# A nanobody against a cyclophilin TM1367-like domain

The target was a cyclophilin TM1367-like domain-containing protein from a Gammaproteobacteria bacterium, and the sequence used may represent only one domain of it.

Target sequence: MKTLILKIGPISLVAELLDTPTAKEILKHVPFTSSVNTWGDEVYFDTPINVSKETNAKDIVEAGELAFWVEGSCIAIGFGPTPISQGNEIRLAAKTNIWGQSLTDVKLLSKAKDGDPVSVEIYDDSVHSD

Starting nanobody (VHH): QVQLQESGGGLVQAGGSLRLSCAASGRTISDYNMGWFRQAPGKEREFVAAIKRSNGNTKYVDSVKGRFTISRDNSKNTVYLEMNSLKPEDTAVYYCGASVKLIFLFVEGDPDAYWGQGTQVTVSS

Predicted complex (target, then binder):
């Protein structure tokens, strides 16, 4: 199974795709670039992807879940509380399609800043063997 | 702060057309993401359309794609919503919103989201 690498400012996340319509559409548009937006302990960035909201979309996510904000056409990754969270929950601004799981600790995203460059690419293990 | 005033609402027959205007003052709309939201009686406010500040890209809720068009005219400091092929289910109060980050329009009561007072659209069958 192929995975993606999300280079987000100084951080790289290895992402495993779920079997969802959103994940399939993201894969069709890889590779692409963007730039970071932050909102509390959430990073999100624009994409060229348009999908419909899935029936199981949710606004409270678990750490490591990779979300897609349909109205903004953004990939969104929560790694802690946002300005509307209660307690330690990771609450996004809208119900989002979950399309993947990060194999990398998403708390590293605390180092990303508004405007940092983003790239989303296929992660090929054979490229990283030396 | 930016002040927003919607106009152009009214009563229209199903299949008809309306153009909503959102005139801004105090700040230039080129500094903001602009959006239209609507609220029918007994329902939550829902997203309709947006035009992004940075690149002018537009986004629509699925139920209005192909029928509604958002645009802006920076020289008139005004955002428009052209509504064609109107249906009774489009009946709502339409609100114009402005924010420096689009996400703020999706957060109830966000202090960095600016809203007009709304304009009523009623589509009769």
């Amino acid at each position: 199974m192929k995975t993606l690498i999300l280079k987000i400012g100084p951080i790289s996340l290895v992402a495993e795709l779920l079997d969802t319509p959103t994940a399939k559409e993201i894969l069709k548009h890889v590779p692409f670039t963007s730039s970071v937006n932050t909102w509390g302990d959430e990073v999100y960035f624009d994409t060229p992807i348009n999908v419909s909201k899935e029936t199981n979309a949710k606004d409270i996510v678990e750490a490591g879940e990779l979300a897609f904000w349909v109205e903004g056409s953004c990939i969104a990754i929560g790694f802690g509380p946002t300005p509307i969270s209660q307690g330690n929950e990771i609450r996004l601004a809208a119900k989002t399609n979950i399309w993947g799981q990060s194999l990398t600790d998403v708390k590293l995203l605390s180092k990303a800043k508004d405007g940092d460059p983003v790239s989303v690419e296929i992660y090929d293990d054979s490229v990283h063997s030396d | 702060q930016v002040q927003l005033q919607e106009s152009g609402g009214g009563l229209v027959q199903a299949g008809g057309s309306l153009r909503l205007s959102c005139a801004a003052s105090g700040r230039t709309i080129s500094d903001y993401n602009m959006g239209w939201f609507r609220q029918a009686p007994g329902k939550e406010r829902e997203f309709v359309a947006a035009i992004k500040r940075s690149n002018g890209n537009t986004k629509y809720v699925d139920s209005v794609k192909g029928r509604f068009t958002i645009s802006r005219d920076n020289s008139k400091n005004t955002v428009y919503l052209e509504m064609n092929s109107l249906k009774p289910e489009d009946t709502a109060v339409y609100y114009c919103g402005a924010s420096v980050k689009l996400i703020f329009l999706f957060v109830e009561g966000d202090p960095d989201a600016y809203w007009g007072q709304g304009t009523q659209v009623t589509v009769s069958s």

The site combined the aromatic residues Trp39, Tyr44 and Trp69 and the acidic Asp46, all on strands, with a helical turn from Val70 to Gly72. Around them lay Thr38 and Ser73 on strands and Asn50, Ala93 and Asp114 in loops. The nanobody approached through CDR2, CDR3 and part of its framework. Its residues are numbered sequentially, not by an antibody scheme.

Every structure and effect described here is a model-based prediction, untested by experiment. All mutations were in the nanobody, and each mutant was built from and compared with the best design so far, called the reference.

## 1. K59I/K101Y/I103M

In the starting nanobody, Lys59 of CDR2 hydrogen-bonded to the target's Asn50, Ser73 and Val70 backbone and rested against Glu71. In CDR3, Lys101 bonded to the backbone of Thr38 and formed a salt bridge with Asp114, while Ile103 nestled among Trp39, Tyr44, Trp69 and Ala93.

K59I/K101Y/I103M was expected to weaken binding greatly, and no reliable pose emerged. The loss of both lysines' charged groups may have mattered, but the mutations could not be judged separately.

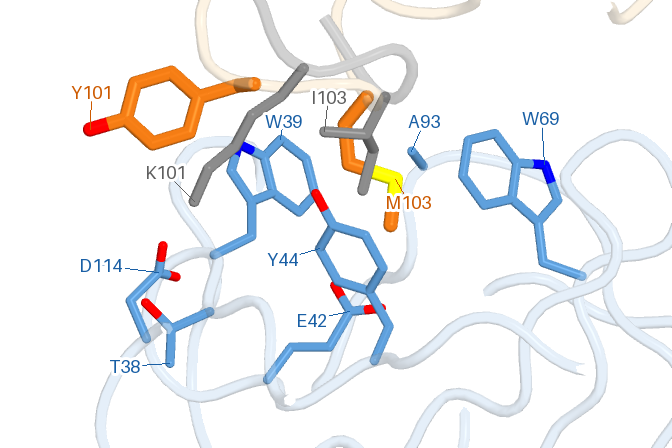
I103M and K101Y near Thr38, Trp39, Tyr44, Trp69 and Asp114, with old side chains in gray, new ones in orange and target residues in blue. Here and below, any dashes link polar atoms that lie close in one sampled model; the description keeps to bonds found in a majority of the models.

## 2. K101S

This mutant changed only Lys101, the partner of the target's Thr38 backbone and Asp114.

In the K101S variant, predicted recognition of the target was far poorer than in the reference, and the nanobody could not be placed with confidence. Serine is short and neutral, so it probably could neither span the distance to these partners nor complement the aspartate's charge.

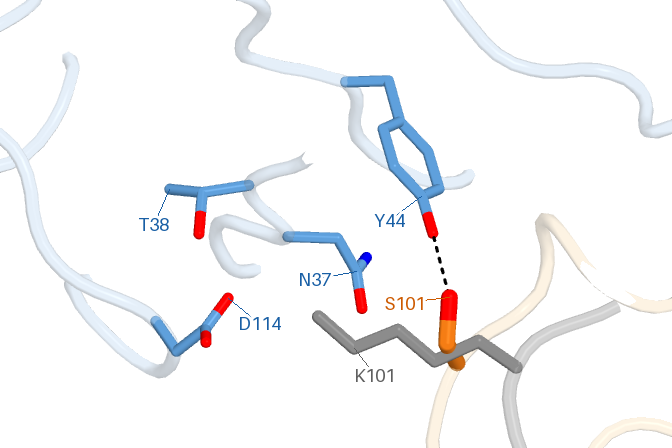
K101S beside the target's Asn37, Thr38, Tyr44 and Asp114.

## 3. I103T

Threonine replaced Ile103, which lay against the target's Trp39, Tyr44, Trp69 and Ala93.

By the prediction, I103T strongly disfavored complex formation, leaving no dependable pose. Threonine keeps isoleucine's branching but is smaller and carries a hydroxyl, which presumably made it a poor occupant of an aromatic pocket.

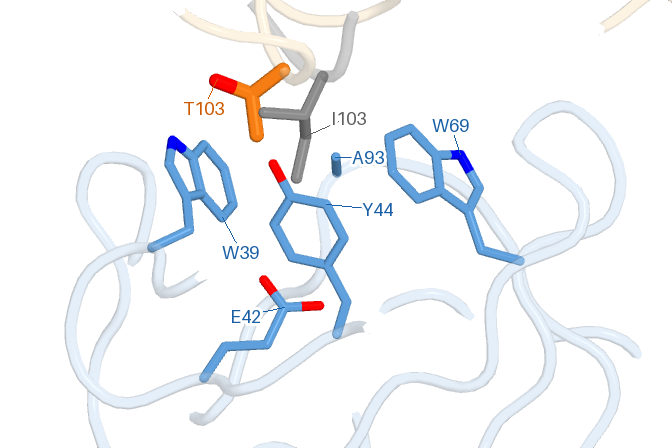
I103T among the target's Trp39, Tyr44, Trp69 and Ala93.

## 4. K59N/K101R

Both interface lysines changed together. Lys59 had engaged the target's Asn50, Val70, Glu71 and Ser73, and Lys101 had engaged Thr38 and Asp114.

Our model estimated that K59N/K101R boosted binding substantially, and this mutant became the reference. Asn59 retained the hydrogen bonds to Ser73 and the Val70 backbone, along with the contact with Glu71. Arg101 kept the Thr38 backbone bond and hydrogen-bonded to Tyr44 in place of the Asp114 salt bridge. A compact amide may meet nearby polar groups with less flexibility to lose than lysine, and arginine offers a broader array of donors. Either mutation, or both, could have supplied the gain.

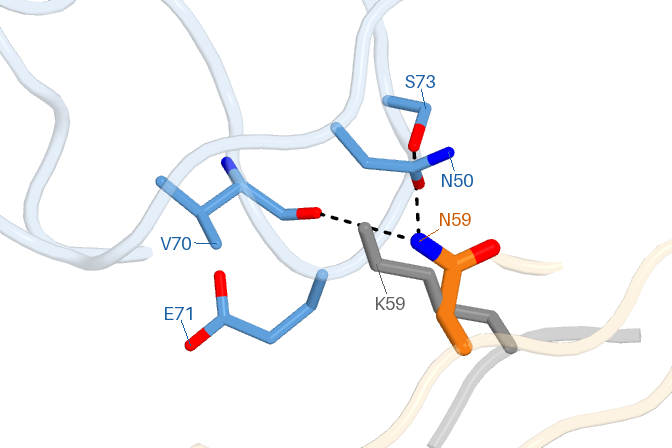
K59N beside the target's Asn50, Val70, Glu71 and Ser73.

## 5. R53W

Arg53, in CDR2, had no persistent contact with the target and was replaced by tryptophan.

R53W was expected to improve binding and was carried forward. Trp53 made no lasting contact either, so the contacts did not explain the gain. An indirect effect on the shape of CDR2 was one possibility.

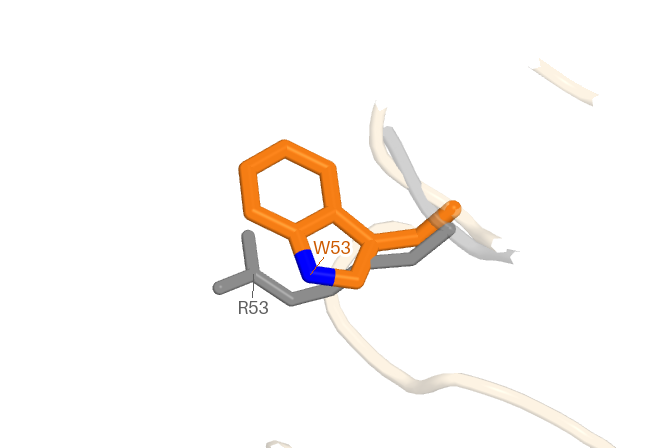
R53W, with no target residue near enough to be drawn.

## 6. K52A/N59Y/R101W

In the reference, Lys52 of CDR2 formed a salt bridge with the target's Asp46 and lay against Gly72, bonding to its backbone. Asn59 bonded to Asn50 and Ser73 and touched Glu71, and Arg101 bonded to Thr38 and Tyr44.

With K52A/N59Y/R101W, modelled recognition fell far below that of the reference, and no trustworthy complex was obtained. Alanine could not maintain a salt bridge, and the bulky rings may have fitted their polar surroundings badly. The share of each mutation remained unknown.

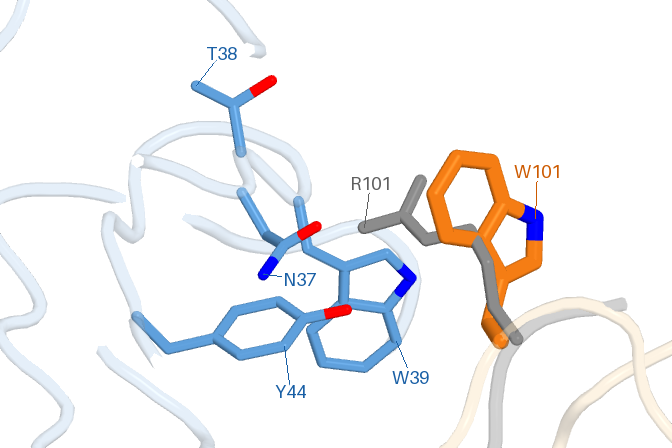
R101W, laid onto the reference pose, near the target's Asn37, Thr38, Trp39 and Tyr44.

## 7. L102S

Leu102 of CDR3, which rested on the target's Trp69, was changed to serine.

L102S was predicted to disfavor complex formation severely, and the binding pose became uncertain. A small hydroxyl side chain probably could not replace leucine's nonpolar cover over the indole ring.

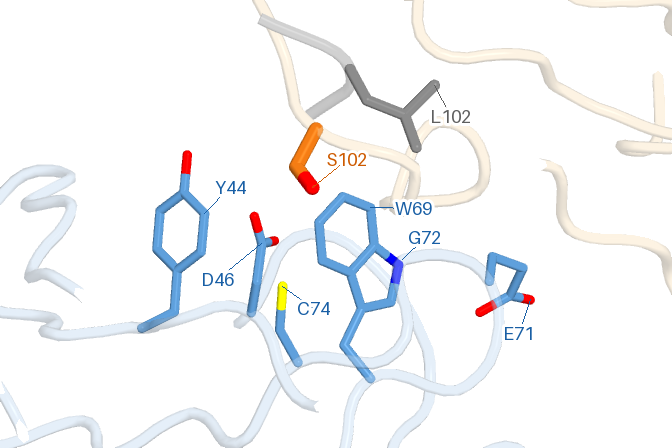
L102S, laid onto the reference pose, near the target's Tyr44, Asp46, Trp69 and Gly72.

## 8. N55Y/F104D/F106W

Asn55 of CDR2 only grazed the target's Asp46, and Phe104 of CDR3 only grazed Trp39. Phe106 sat against Trp69 and Glu71.

The model estimated that N55Y/F104D/F106W sharply diminished binding, and it found no convincing pose. Crowding by the larger rings or a new negative charge near an acidic site might have been responsible, but neither was tested alone.

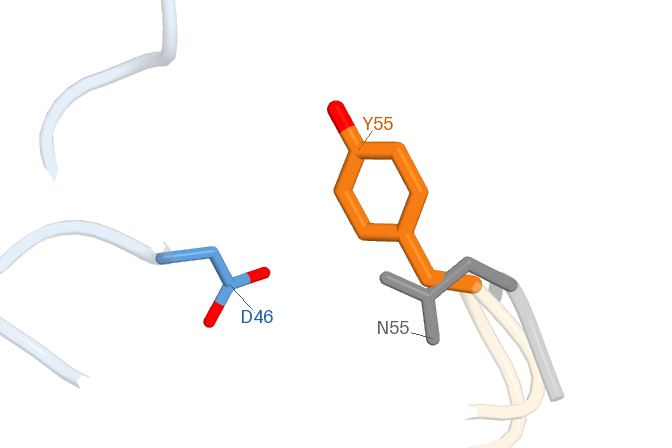
N55Y, laid onto the reference pose, beside the target's Asp46.

## 9. I103V

Valine shortened Ile103 by one carbon within the pocket formed by the target's Trp39, Tyr44, Trp69 and Ala93.

I103V was expected to weaken binding markedly. Val103 still touched the aromatic residues but no longer reached Ala93, and Arg101 exchanged its Tyr44 bond for a salt bridge with Asp114. Together with I103T, this suggested that the pocket needed enough volume to fill it as well as nonpolar character.

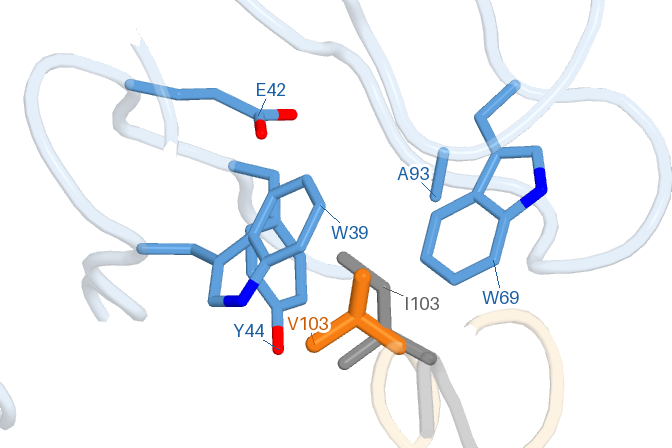
I103V among the target's Trp39, Tyr44, Trp69 and Ala93.

## 10. S99A/I103L/F104Y

These mutations all fell in CDR3. Ser99 had no regular partner on the target, Ile103 occupied the aromatic pocket, and Phe104 brushed Trp39.

In the S99A/I103L/F104Y variant, computed recognition was improved, and it became the new reference. Leu103 contacted Trp39, Tyr44, Trp69 and Ala93, as isoleucine had, while neither Ala99 nor Tyr104 held a contact. Arg101 moved from Tyr44 to Asp114, although the same shift had accompanied the predicted loss with I103V. Leucine preserves isoleucine's volume with different branching and may have fitted better, but the gain could not be assigned to one mutation.

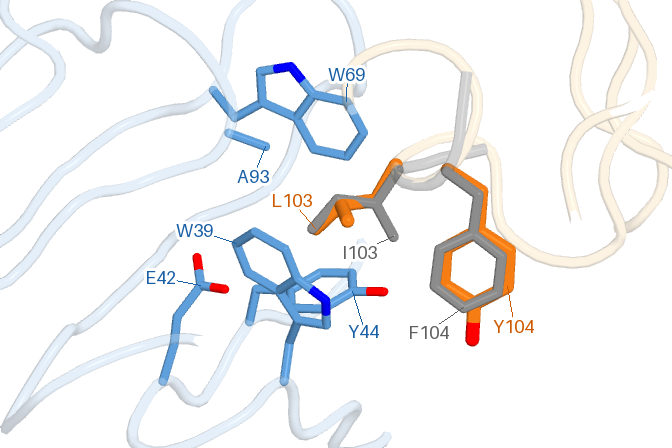
I103L and F104Y near the target's Trp39, Tyr44, Trp69 and Ala93.

## 11. N59K/R101K

This mutant restored the original lysines. Asn59 had bonded to the target's Asn50, Ser73 and Val70 backbone and touched Glu71. Arg101 had lain against Asn37, bonded to the Thr38 backbone and paired with Asp114.

In the model, N59K/R101K disfavored complex formation. Lys59 kept only the Ser73 bond and now leaned on Gly72, and Lys101 kept only the salt bridge. The unmutated Lys52 also lost its hold on Asp46 and Gly72. As with mutant 4, the asparagine and arginine pair appeared to support the polar network better than the lysines did.

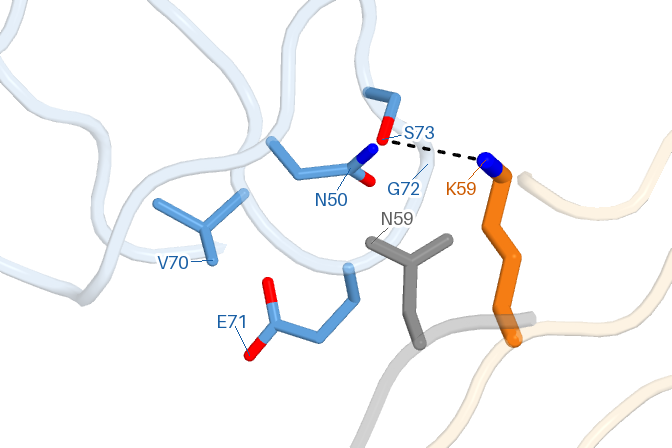
N59K beside the target's Asn50, Val70, Glu71, Gly72 and Ser73.

## 12. A99S/L102I

Ala99, which had no stable contact, reverted to serine, and Leu102, on the target's Trp69, became its isomer isoleucine.

Our model estimated that A99S/L102I diminished binding considerably. Ile102 still lay on Trp69 and Ser99 remained without a partner, but Asn59 lost its contacts with Glu71 and Ser73. Branching closer to the backbone at position 102 may have shifted the nanobody, although the reversion at 99 could also have contributed.

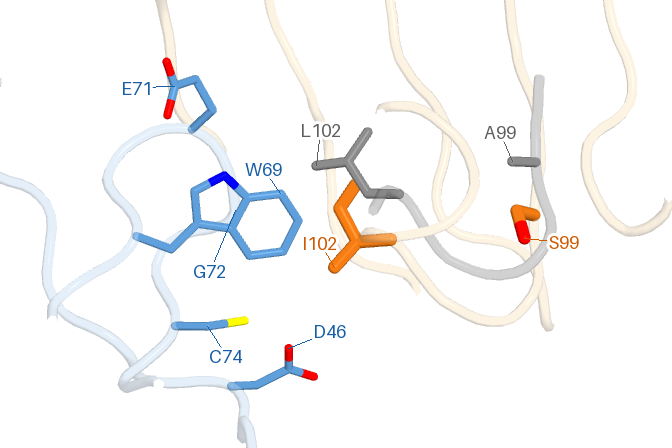
L102I and A99S, shown with the target's Asp46, Trp69, Glu71 and Gly72.

## 13. N59F

Phenylalanine replaced Asn59, whose partners were the target's Asn50, Val70, Glu71 and Ser73.

N59F was expected to weaken binding by a wide margin. Phe59 merely lay against Ser73, with none of the former hydrogen bonds. This single mutation suggested that the position called for a polar group, which a large nonpolar ring could not replace.

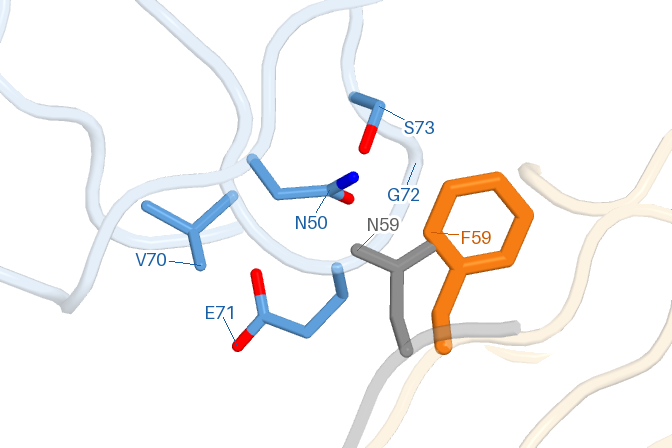
N59F beside the target's Asn50, Val70, Glu71 and Ser73.

## 14. N59L/R101L

Leucine replaced both Asn59, with its bonds to the target's Asn50, Val70 and Ser73, and Arg101, which spanned Asn37, Thr38 and Asp114.

Predicted recognition by the N59L/R101L variant was much poorer than by the reference. Leu59 touched only Gly72, Leu101 scarcely reached Tyr44, and Lys52 no longer rested against Gly72. Leucine resembles asparagine in shape but has no side-chain donor or charge, so the loss of polar bonds at both positions was a plausible cause.

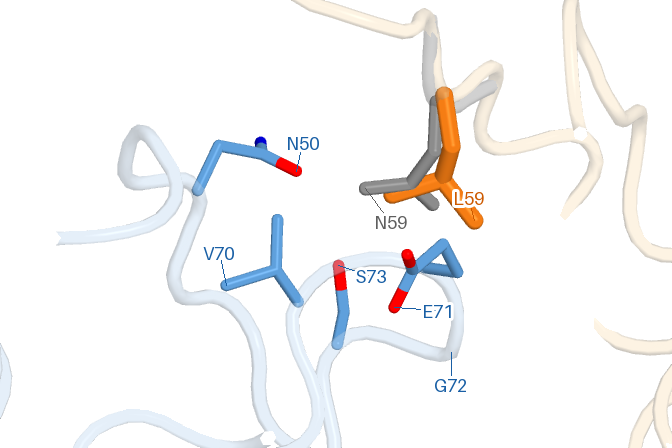
N59L beside the target's Asn50, Val70, Gly72 and Ser73.

## 15. N59T/L102F

Threonine took the place of Asn59 between the target's Asn50, Val70, Glu71 and Ser73, and phenylalanine took that of Leu102 on Trp69.

The calculation indicated that N59T/L102F disfavored complex formation. Thr59 touched Glu71 and bonded to its backbone but lost asparagine's other partners. Phe102 spread across Trp69, Glu71 and Gly72. That wider contact may have failed to offset the lost hydrogen bonds, or may itself have crowded the helical turn.

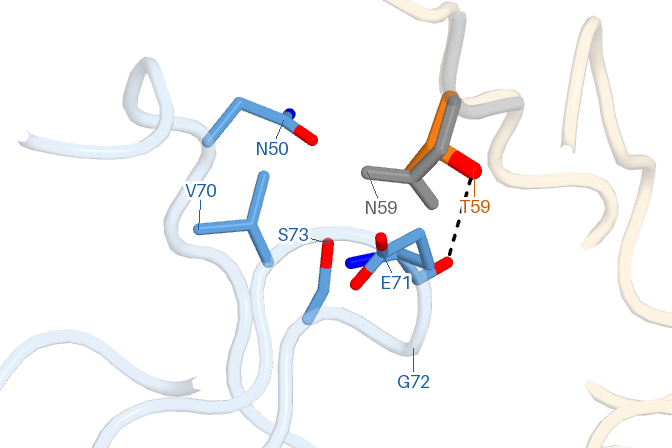
N59T beside the target's Asn50, Val70, Glu71 and Ser73.

## 16. N57L

Asn57 of CDR2, which made only glancing contact with the target's Thr47, was changed to leucine.

The model estimated that N57L left binding essentially unchanged, and the reference was retained. Leu57 skimmed Thr47, Asn50 and Ser73 without engaging any firmly. At this peripheral position there was apparently little to gain or lose from the exchange.

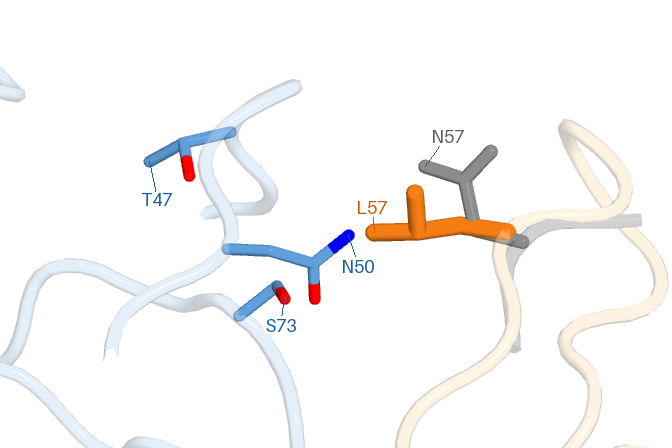
N57L near the target's Thr47, Asn50 and Ser73.

## 17. T58I/R101K/F106S

Thr58 of CDR2 lightly touched the target's Asn50. Arg101 engaged Asn37, Thr38 and Asp114, and Phe106 lay against Trp69 and Glu71.

T58I/R101K/F106S was expected to weaken binding greatly. Ile58 stayed in faint contact with Asn50, Lys101 retained only the Asp114 salt bridge, and Ser106 just brushed Trp69 and Ala93. Removing the ring from Trp69 and thinning the contacts at 101 were both plausible causes, though neither was isolated.

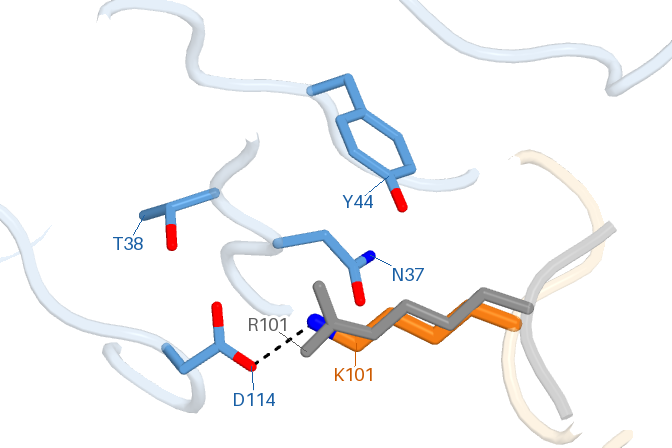
R101K beside the target's Asn37, Thr38, Tyr44 and Asp114.

## What the target favored

The best design was mutant 10, which carried R53W/K59N/S99A/K101R/I103L/F104Y relative to the start. It was predicted to bind far better than the starting nanobody, with a confidently modelled interface.

Final nanobody: QVQLQESGGGLVQAGGSLRLSCAASGRTISDYNMGWFRQAPGKEREFVAAIKWSNGNTNYVDSVKGRFTISRDNSKNTVYLEMNSLKPEDTAVYYCGAAVRLLYLFVEGDPDAYWGQGTQVTVSS

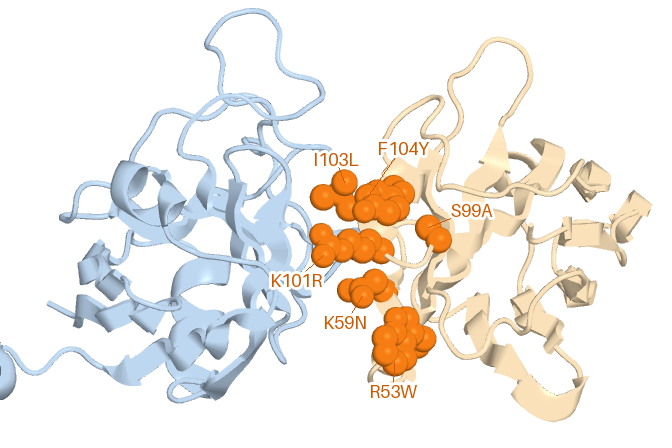
The final complex, with the target in pale blue, the nanobody in pale orange and the side chains that differ from the start as orange spheres.

The predictions favored a nonpolar CDR3 core over the target's aromatic residues. Leucine or isoleucine at nanobody position 103 filled the pocket of Trp39, Tyr44, Trp69 and Ala93. Leu102 and Phe106 covered Trp69, and Val107 lay on Trp39.

Around this core they favored polar partners: Asn59 for the target's Asn50, Ser73 and Val70 backbone, and a long cation at 101 for Thr38 and Asp114. Asn59 and Arg101 together outperformed the lysines. Lys52 paired with Asp46, while in the framework Phe47 touched Glu71 and Asp62 and Lys65 bonded to the target's Ser52. Trp53 was favored without an evident contact, and position 57 tolerated leucine.

The predictions argued most clearly against shrinking position 103, placing serine at 101 or 102, and putting phenylalanine at 59. On the weaker evidence of combined mutants, they also discouraged other hydrophobic residues at 59 or 101 and the replacement of Lys52, Leu102 or Phe106.